Engineer: The target is coenzyme PQQ synthesis protein D (PqqD) from Sphingomonadaceae: MIVRKQGDWLTASVGDEVLMMSADHGTYVGLNAVGARIWTLLDEIDDREDLCARLCEEFTVTPEVCAREVTMFLDALAAQGAIISEPSGGRSP

The starting binder is a nanobody: QLQLVESGGGLVQAGGSMRLSCAASRNIRFYILGWHRQAPGKQRELVAKILYDDPTYADSVKGRFTISRDNTKNTVYLQMNSLKVEDTAVYYCAARQAGFTREYWGQGTQVTVSS

Co-folded model of the target and the binder:
Amino acid sequence: MIVRKQGDWLTASVGDEVLMMSADHGTYVGLNAVGARIWTLLDEIDDREDLCARLCEEFTVTPEVCAREVTMFLDALAAQGAIISEPSGGRSP
Amino acid sequence: QLQLVESGGGLVQAGGSMRLSCAASRNIRFYILGWHRQAPGKQRELVAKILYDDPTYADSVKGRFTISRDNTKNTVYLQMNSLKVEDTAVYYCAARQAGFTREYWGQGTQVTVSS
């Protein structure tokens, strides 16, 4: 699954957290340290499994917990219009 | 932006059952939902939380309490069975999204278990 940033979001760092602001809607979204790190990693990593692997290395969490929380975070970002998810281009039925 | 309103509390005899409800003002699909409680003179403690369909419970309530959610009604429930006097507390509904800073809390509903 390929994940990419989308939309016009302005970001500001507050310590290890990030405040995201939508230019289109004038809304604010606060990301904690983990959310902020995921947002940054999306500039380098576009594969969901690779993203989870990097986060498990950086944060002492089990792969199962990581996969669930990353999925929930990415789904919430998609609902805000901040990312889009695409298949990896496989042809399997 | 997300508002939570608890209901269903009241007085119940020990050994009895009670179901709490928490109505959310918006879609809760992408939230971690939870119930917390605070007894007089004690700190607020987690009772149960649910991440998608995966519940987690405090040891003191395992086997007696069940958290569930209905995303079509934007409602989370706490079914409490085999109630004990020590379950007496104000029960609060809570919501948060993984990776986000904002936490949302209801105003609480009183549960009183009499012997």
């Amino acid at each position: 699954m390929i994940v990419r940033k989308q939309g016009d979001w302005l970001t500001a760092s507050v310590g290890d957290e990030v405040l995201m602001m939508s230019a289109d809607h004038g809304t604010y979204v606060g990301l904690n340290a983990v959310g902020a790190r995921i947002w940054t990693l999306l500039d380098e990593i576009d594969d969901r499994e690779d993203l989870c692997a990097r986060l498990c290395e950086e944060f002492t969490v089990t792969p199962e917990v990581c996969a669930r929380e990353v999925t929930m975070f990415l789904d919430a970002l998609a609902a805000q219009g901040a990312i889009i998810s695409e298949p990896s281009g496989g042809r399997s039925p | 932006q997300l508002q939570l309103v608890e209901s269903g509390g009241g007085l119940v005899q020990a050994g009895g059952s009670m179901r709490l409800s928490c109505a959310a003002s918006r879609n809760i699909r992408f939230y971690i939902l939870g119930w917390h409680r605070q007894a007089p003179g004690k700190q607020r403690e987690l009772v149960a939380k649910i991440l998608y369909d995966d519940p987690t419970y405090a040891d003191s309530v395992k086997g007696r309490f069940t958290i569930s959610r209905d995303n079509t009604k934007n409602t989370v429930y706490l079914q409490m069975n085999s109630l004990k006097v020590e379950d007496t507390a104000v029960y609060y509904c809570a919501a948060r999204q993984a990776g986000f800073t904002r936490e949302y809390w209801g105003q609480g509903t009183q549960v009183t278990v009499s012997s």

How does it sit on the target?

Analyst: Nothing here has been made or tested, so both structures and binding effects are predictions. Numbering is sequential along each chain, not by an antibody scheme.

The binder's CDR1 and CDR2 loops lie against a target helix running through Arg68, Met72 and Asp75. In CDR3, Phe100 rests among hydrophobic target residues, while Gly99 and Thr101 make backbone-to-backbone hydrogen bonds with target Asn32 and Gly30, respectively. Each trial alters the template, meaning the best binder so far, and is compared with it.

Engineer: Binder Ala98 touches target Glu69. Is Ala98 to Phe a substitution I'd regret ordering?

Analyst: Not really; predicted binding is about the same. The ring keeps Glu69 and reaches target Val34 and Phe73, and binder Tyr52 gains a hydrogen bond to Glu69's backbone. The added contacts bring no clear benefit, so the template stays.

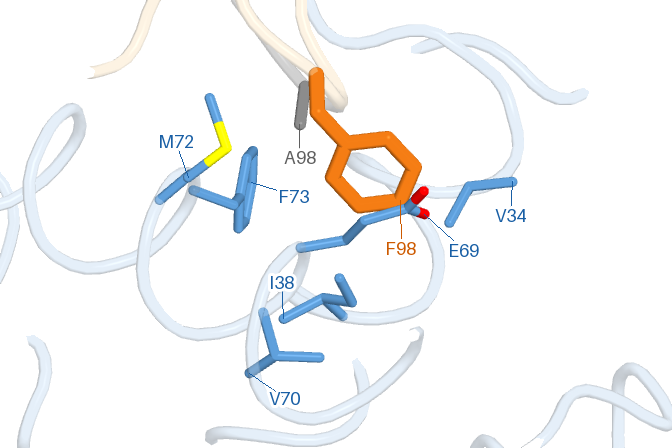
Ala98 to Phe near target Val34, Glu69 and Phe73, with the old side chain gray, the new one orange and target residues blue. Dashes in these pictures mark polar contacts in a single prediction; the description keeps to bonds found in a majority of the models.

Engineer: Binder Gly99 has only its backbone bond to target Asn32. Explain briefly how Gly99 to Gln changes binding.

Analyst: It leaves predicted binding essentially as is. Gln keeps that bond, adds hydrogen bonds to target Asn32 and Glu69, and lies against Val34, Gly35 and Phe73. The cost of burying a polar amide may cancel those gains.

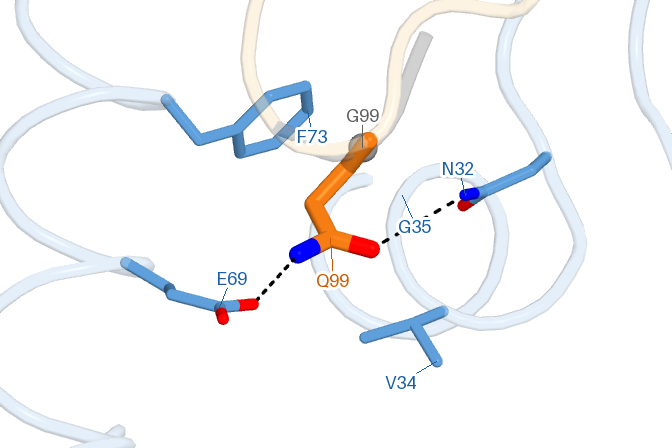
Gly99 to Gln beside target Asn32, Val34, Glu69 and Phe73.

Engineer: Suppose Gly99 to Arg were introduced at that same backbone contact. What would happen to binding?

Analyst: It is predicted to weaken. The variant can't be placed reliably on the target, so its contacts are unknown. A charged group may be poorly suited to the space beside target Val34 and Phe73.

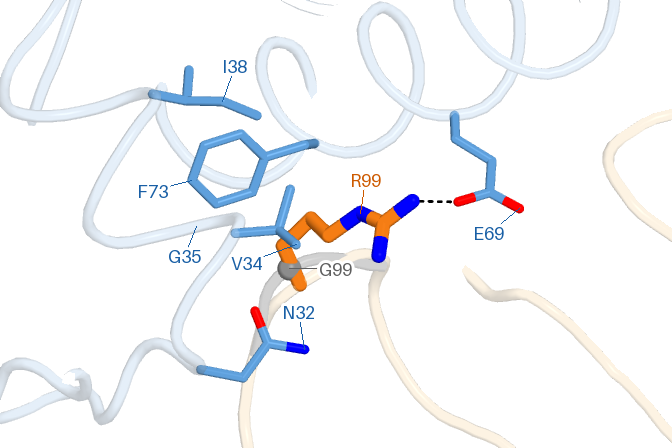
Gly99 to Arg with target Asn32, Val34, Ile38, Glu69 and Phe73.

Engineer: Does Gly99 to Ser, again opposite target Asn32, weaken the interaction?

Analyst: Yes, the modelled interaction weakens, and no dependable structure emerges. Ser perhaps sacrifices glycine's backbone freedom while offering little packing in return.

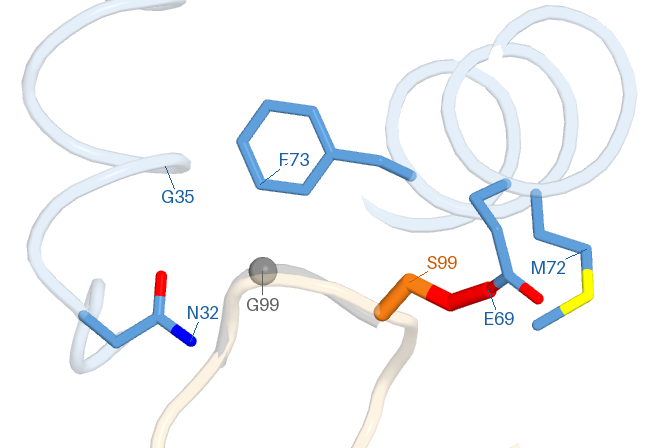
Gly99 to Ser near target Asn32, Gly35 and Phe73.

Engineer: Binder Leu51 leans on target Arg68 and Met72, and binder Phe100 on target Val29, Leu31, Phe73, Ala76 and Leu77. After Leu51 to Met with Phe100 to Gln, does the binder attach better?

Analyst: No, it is predicted to attach far less well, and its placement is uncertain. Putting an amide into that hydrophobic patch is a plausible cause, though this trial can't separate the substitutions.

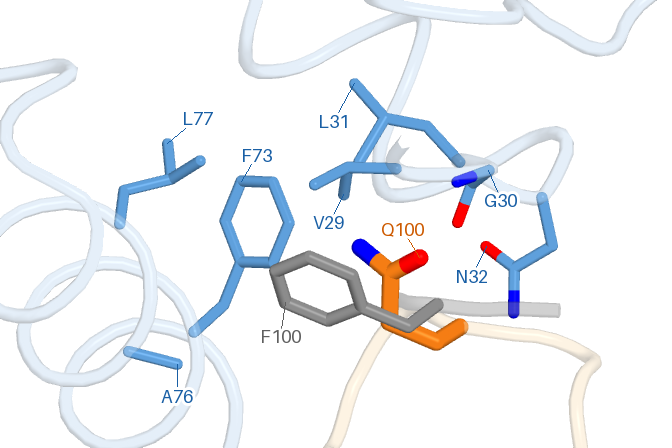
Phe100 to Gln, laid onto the template's pose, with target Val29, Leu31, Phe73 and Leu77.

Engineer: Binder Tyr31 just grazes target Met72. If Tyr31 to Phe came with Phe100 to Asp in the hydrophobic patch, what would you anticipate?

Analyst: A large decline in predicted binding. There are no trustworthy contacts to read, but stripping water from a carboxylate among nonpolar residues is probably costly. The share due to position 31 is unknown.

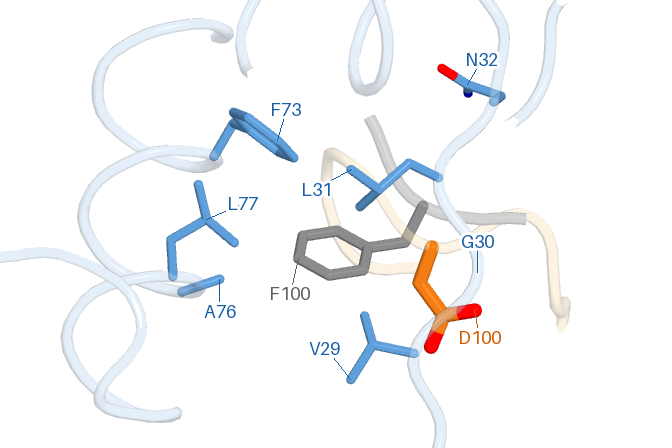
Phe100 to Asp, overlaid on the template's pose, among target Val29, Leu31, Phe73 and Leu77.

Engineer: Binder Asp54 forms a salt bridge with target Arg68, and binder Gly99 bonds to target Asn32. Would I regret ordering Asp54 to Lys with Gly99 to Leu?

Analyst: Probably; computed binding gets worse, and the arrangement is unresolved. Lys would replace an attraction to Arg68 with a repulsion, which could explain the loss. Leu's own effect can't be judged from this pair.

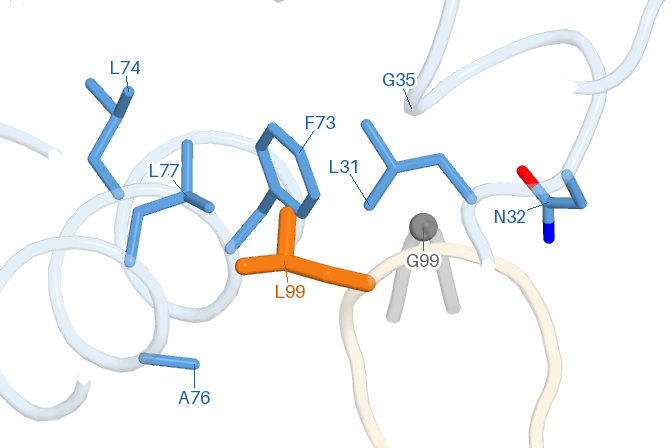
Gly99 to Leu, laid onto the template's pose, near target Leu31, Asn32, Gly35 and Phe73.

Engineer: Binder Phe30 covers target Asp75, Ala76 and Ala79. How does Phe30 to Val change binding?

Analyst: Predicted binding stays about where it is. Val only brushes target Met72 and Asp75, which suggests that the ring's packing contributes little. The template keeps Phe30.

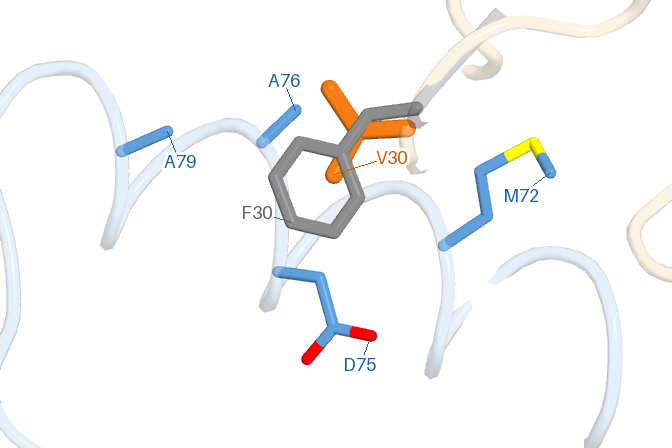
Phe30 to Val beside target Met72, Asp75, Ala76 and Ala79.

Engineer: Binder Tyr52 rests on target Met72 and hydrogen-bonds to Asp75. Suppose Tyr52 to Thr were introduced, along with Phe100 to Gln in the hydrophobic patch. What would happen?

Analyst: Binding would be expected to weaken greatly, with no settled geometry. Either substitution could contribute, but Gln100 now accompanies a large loss with different partners, which casts suspicion on it.

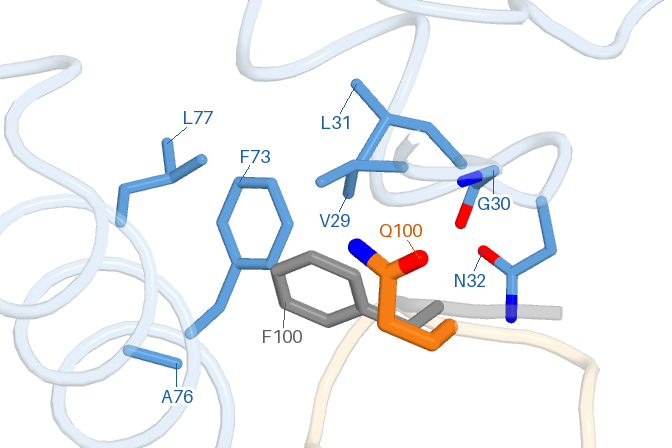
Phe100 to Gln, superposed on the template's pose, facing target Val29, Phe73, Ala76 and Leu77.

Engineer: Does Tyr52 to Phe alone, at that contact with target Met72 and Asp75, weaken the interaction?

Analyst: Yes, the predicted interaction is weaker, and the binder's position becomes unclear. Phe lacks the hydroxyl that bonds to Asp75, so a wholly nonpolar ring may sit poorly beside this helix's charged residues.

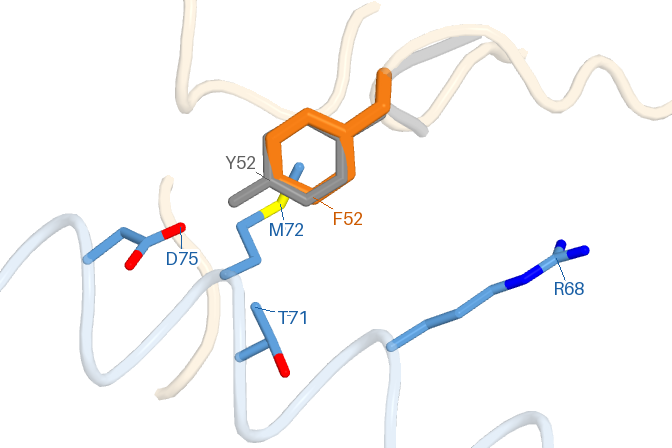
Tyr52 to Phe, laid onto the template's pose, with target Arg68, Met72 and Asp75.

Engineer: Take Tyr52 to His at the same helix contact, with Phe100 to Lys in the hydrophobic patch. Does the binder attach better than before?

Analyst: No, it attaches far less well in the prediction, and no reliable complex forms in the model. His52 isn't isolated, but neutral polar, negative and positive residues at binder position 100 all accompany large losses. The patch seems to need a nonpolar side chain.

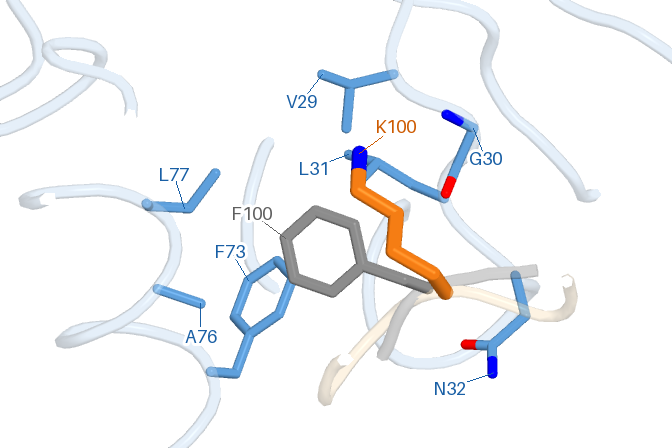
Phe100 to Lys, overlaid on the template's pose, among target Val29, Leu31, Phe73 and Leu77.

Engineer: Binder Ile32 sits against target Met72, which binder Tyr31 only skims. What would you anticipate from Tyr31 to Ile with Ile32 to Leu?

Analyst: A decline in computed binding. No dependable contacts are available to explain it, and either substitution could be responsible.

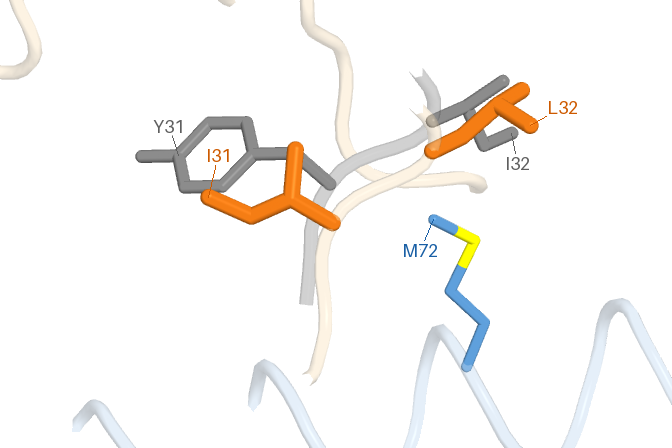
Tyr31 to Ile and Ile32 to Leu beside target Met72.

Engineer: The template still has Tyr52 against target Met72 and Asp75. Is Tyr52 to Gln something I'd regret ordering?

Analyst: Not really; expected binding is roughly unchanged. Gln gives up both contacts and lies against target Arg68. The Asp75 bond therefore looks dispensable when a polar side chain finds another contact. Tyr52 stays in the template.

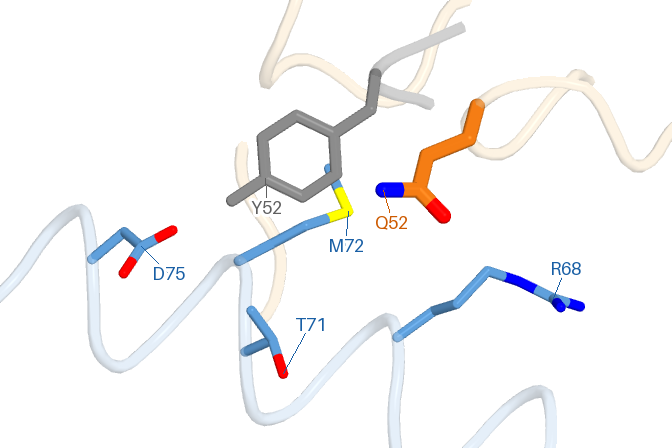
Tyr52 to Gln with target Arg68, Thr71, Met72 and Asp75.

Engineer: Binder Gly99 still offers only its backbone to target Asn32. Explain briefly how Gly99 to Phe changes binding.

Analyst: It boosts predicted binding, and this variant becomes the template. The backbone bond survives, and the ring nestles among target Val34, Gly35, Ile38, Glu69, Val70 and Phe73. It probably fills a largely hydrophobic pocket between helices without the cost of burying a polar group, as Gln or Arg would have to.

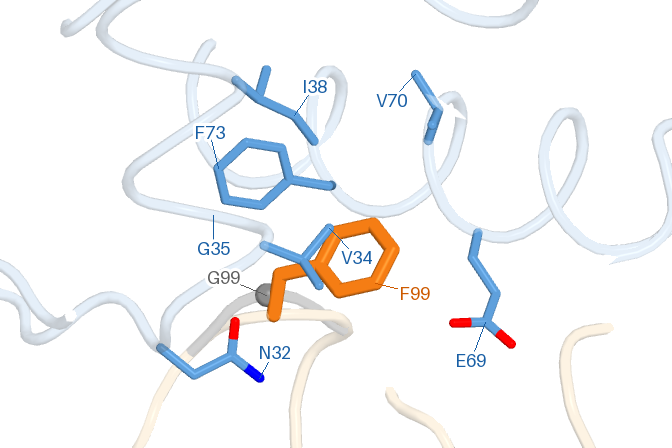
Gly99 to Phe among target Val34, Gly35, Ile38, Glu69, Val70 and Phe73.

Engineer: Binder Asp54 pairs with target Arg68, and binder Phe100 occupies the hydrophobic patch. Suppose Asp54 to Phe and Phe100 to Met were introduced. What would happen?

Analyst: Binding is predicted to improve, and both join Phe99 in the template. Phe54 loses the salt bridge but still lies against Arg68. Met100 keeps target Val29, Phe73 and Leu77 while letting go of Leu31 and Ala76, and binder Ala98 now reaches target Phe73.

An aromatic ring can pair favorably with arginine, and flexible, nonpolar Met may fit well beside Phe99. Neither substitution can be credited alone.

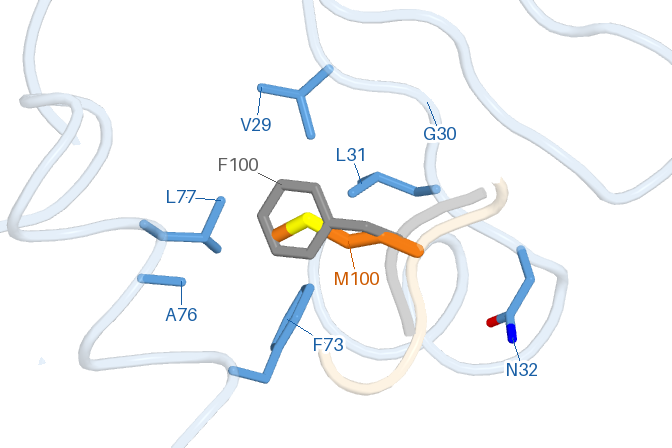
Phe100 to Met with target Val29, Leu31, Phe73, Ala76 and Leu77.

Engineer: Binder Ala98 now touches target Glu69 and Phe73. Does Ala98 to Pro weaken the interaction?

Analyst: No, the modelled interaction tightens, and Pro98 is carried forward. It keeps Glu69 and trades Phe73 for target Met72. That swap doesn't obviously explain the gain; proline may hold CDR3 in a shape that suits binding.

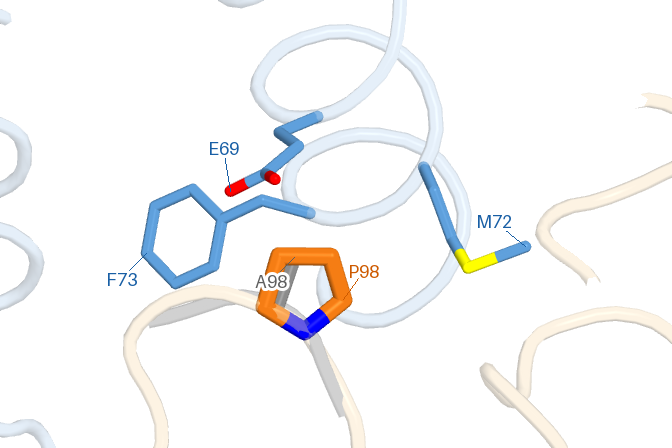
Ala98 to Pro beside target Glu69, Met72 and Phe73.

Engineer: Which design ranks best overall?

Analyst: The one combining Asp54 to Phe, Ala98 to Pro, Gly99 to Phe and Phe100 to Met. It is predicted to bind far better than the start, with a confidently modelled interface.

Its sequence is: QLQLVESGGGLVQAGGSMRLSCAASRNIRFYILGWHRQAPGKQRELVAKILYDFPTYADSVKGRFTISRDNTKNTVYLQMNSLKVEDTAVYYCAARQPFMTREYWGQGTQVTVSS

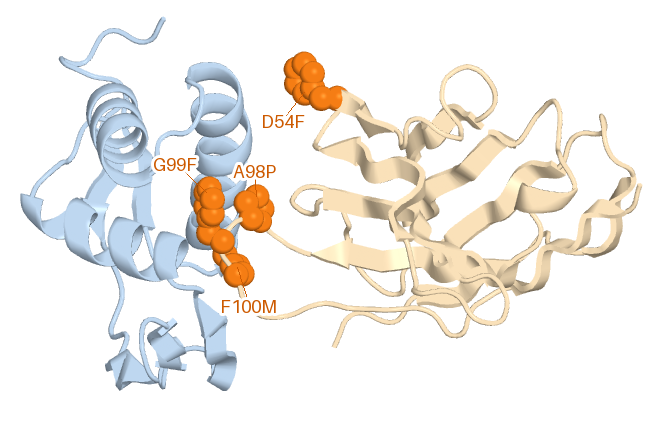
The whole final complex, with the target pale blue, the binder pale orange and side chains that differ from the start as orange spheres.

Engineer: What does this target want from a binder?

Analyst: The predictions favor a hydrophobic CDR3 held by backbone hydrogen bonds, from binder positions 99 and 101 to target Asn32 and Gly30. They favor Phe at 99 to fill the pocket by target Val34, Ile38 and Phe73, and nonpolar Phe or Met at 100 against target Val29, Phe73 and Leu77. With Phe99 and Met100 present, Pro is preferred to Ala at 98.

Along the helix, the favored binder places Leu51 against target Arg68 and Met72, and Phe54 against Arg68, though Phe54 is assessed only together with Met100. Binder position 52 accepts Tyr or Gln, both with polar tips, while position 30 tolerates the smaller Val.

Above all, the predictions argue against polar or charged residues at binder position 100, although that evidence comes from paired substitutions. They also disfavor Arg or Ser at 99, Phe at 52, Lys54 with Leu99, and Ile31 with Leu32. Extra contacts alone, as with Phe98 or Gln99, don't ensure better predicted binding.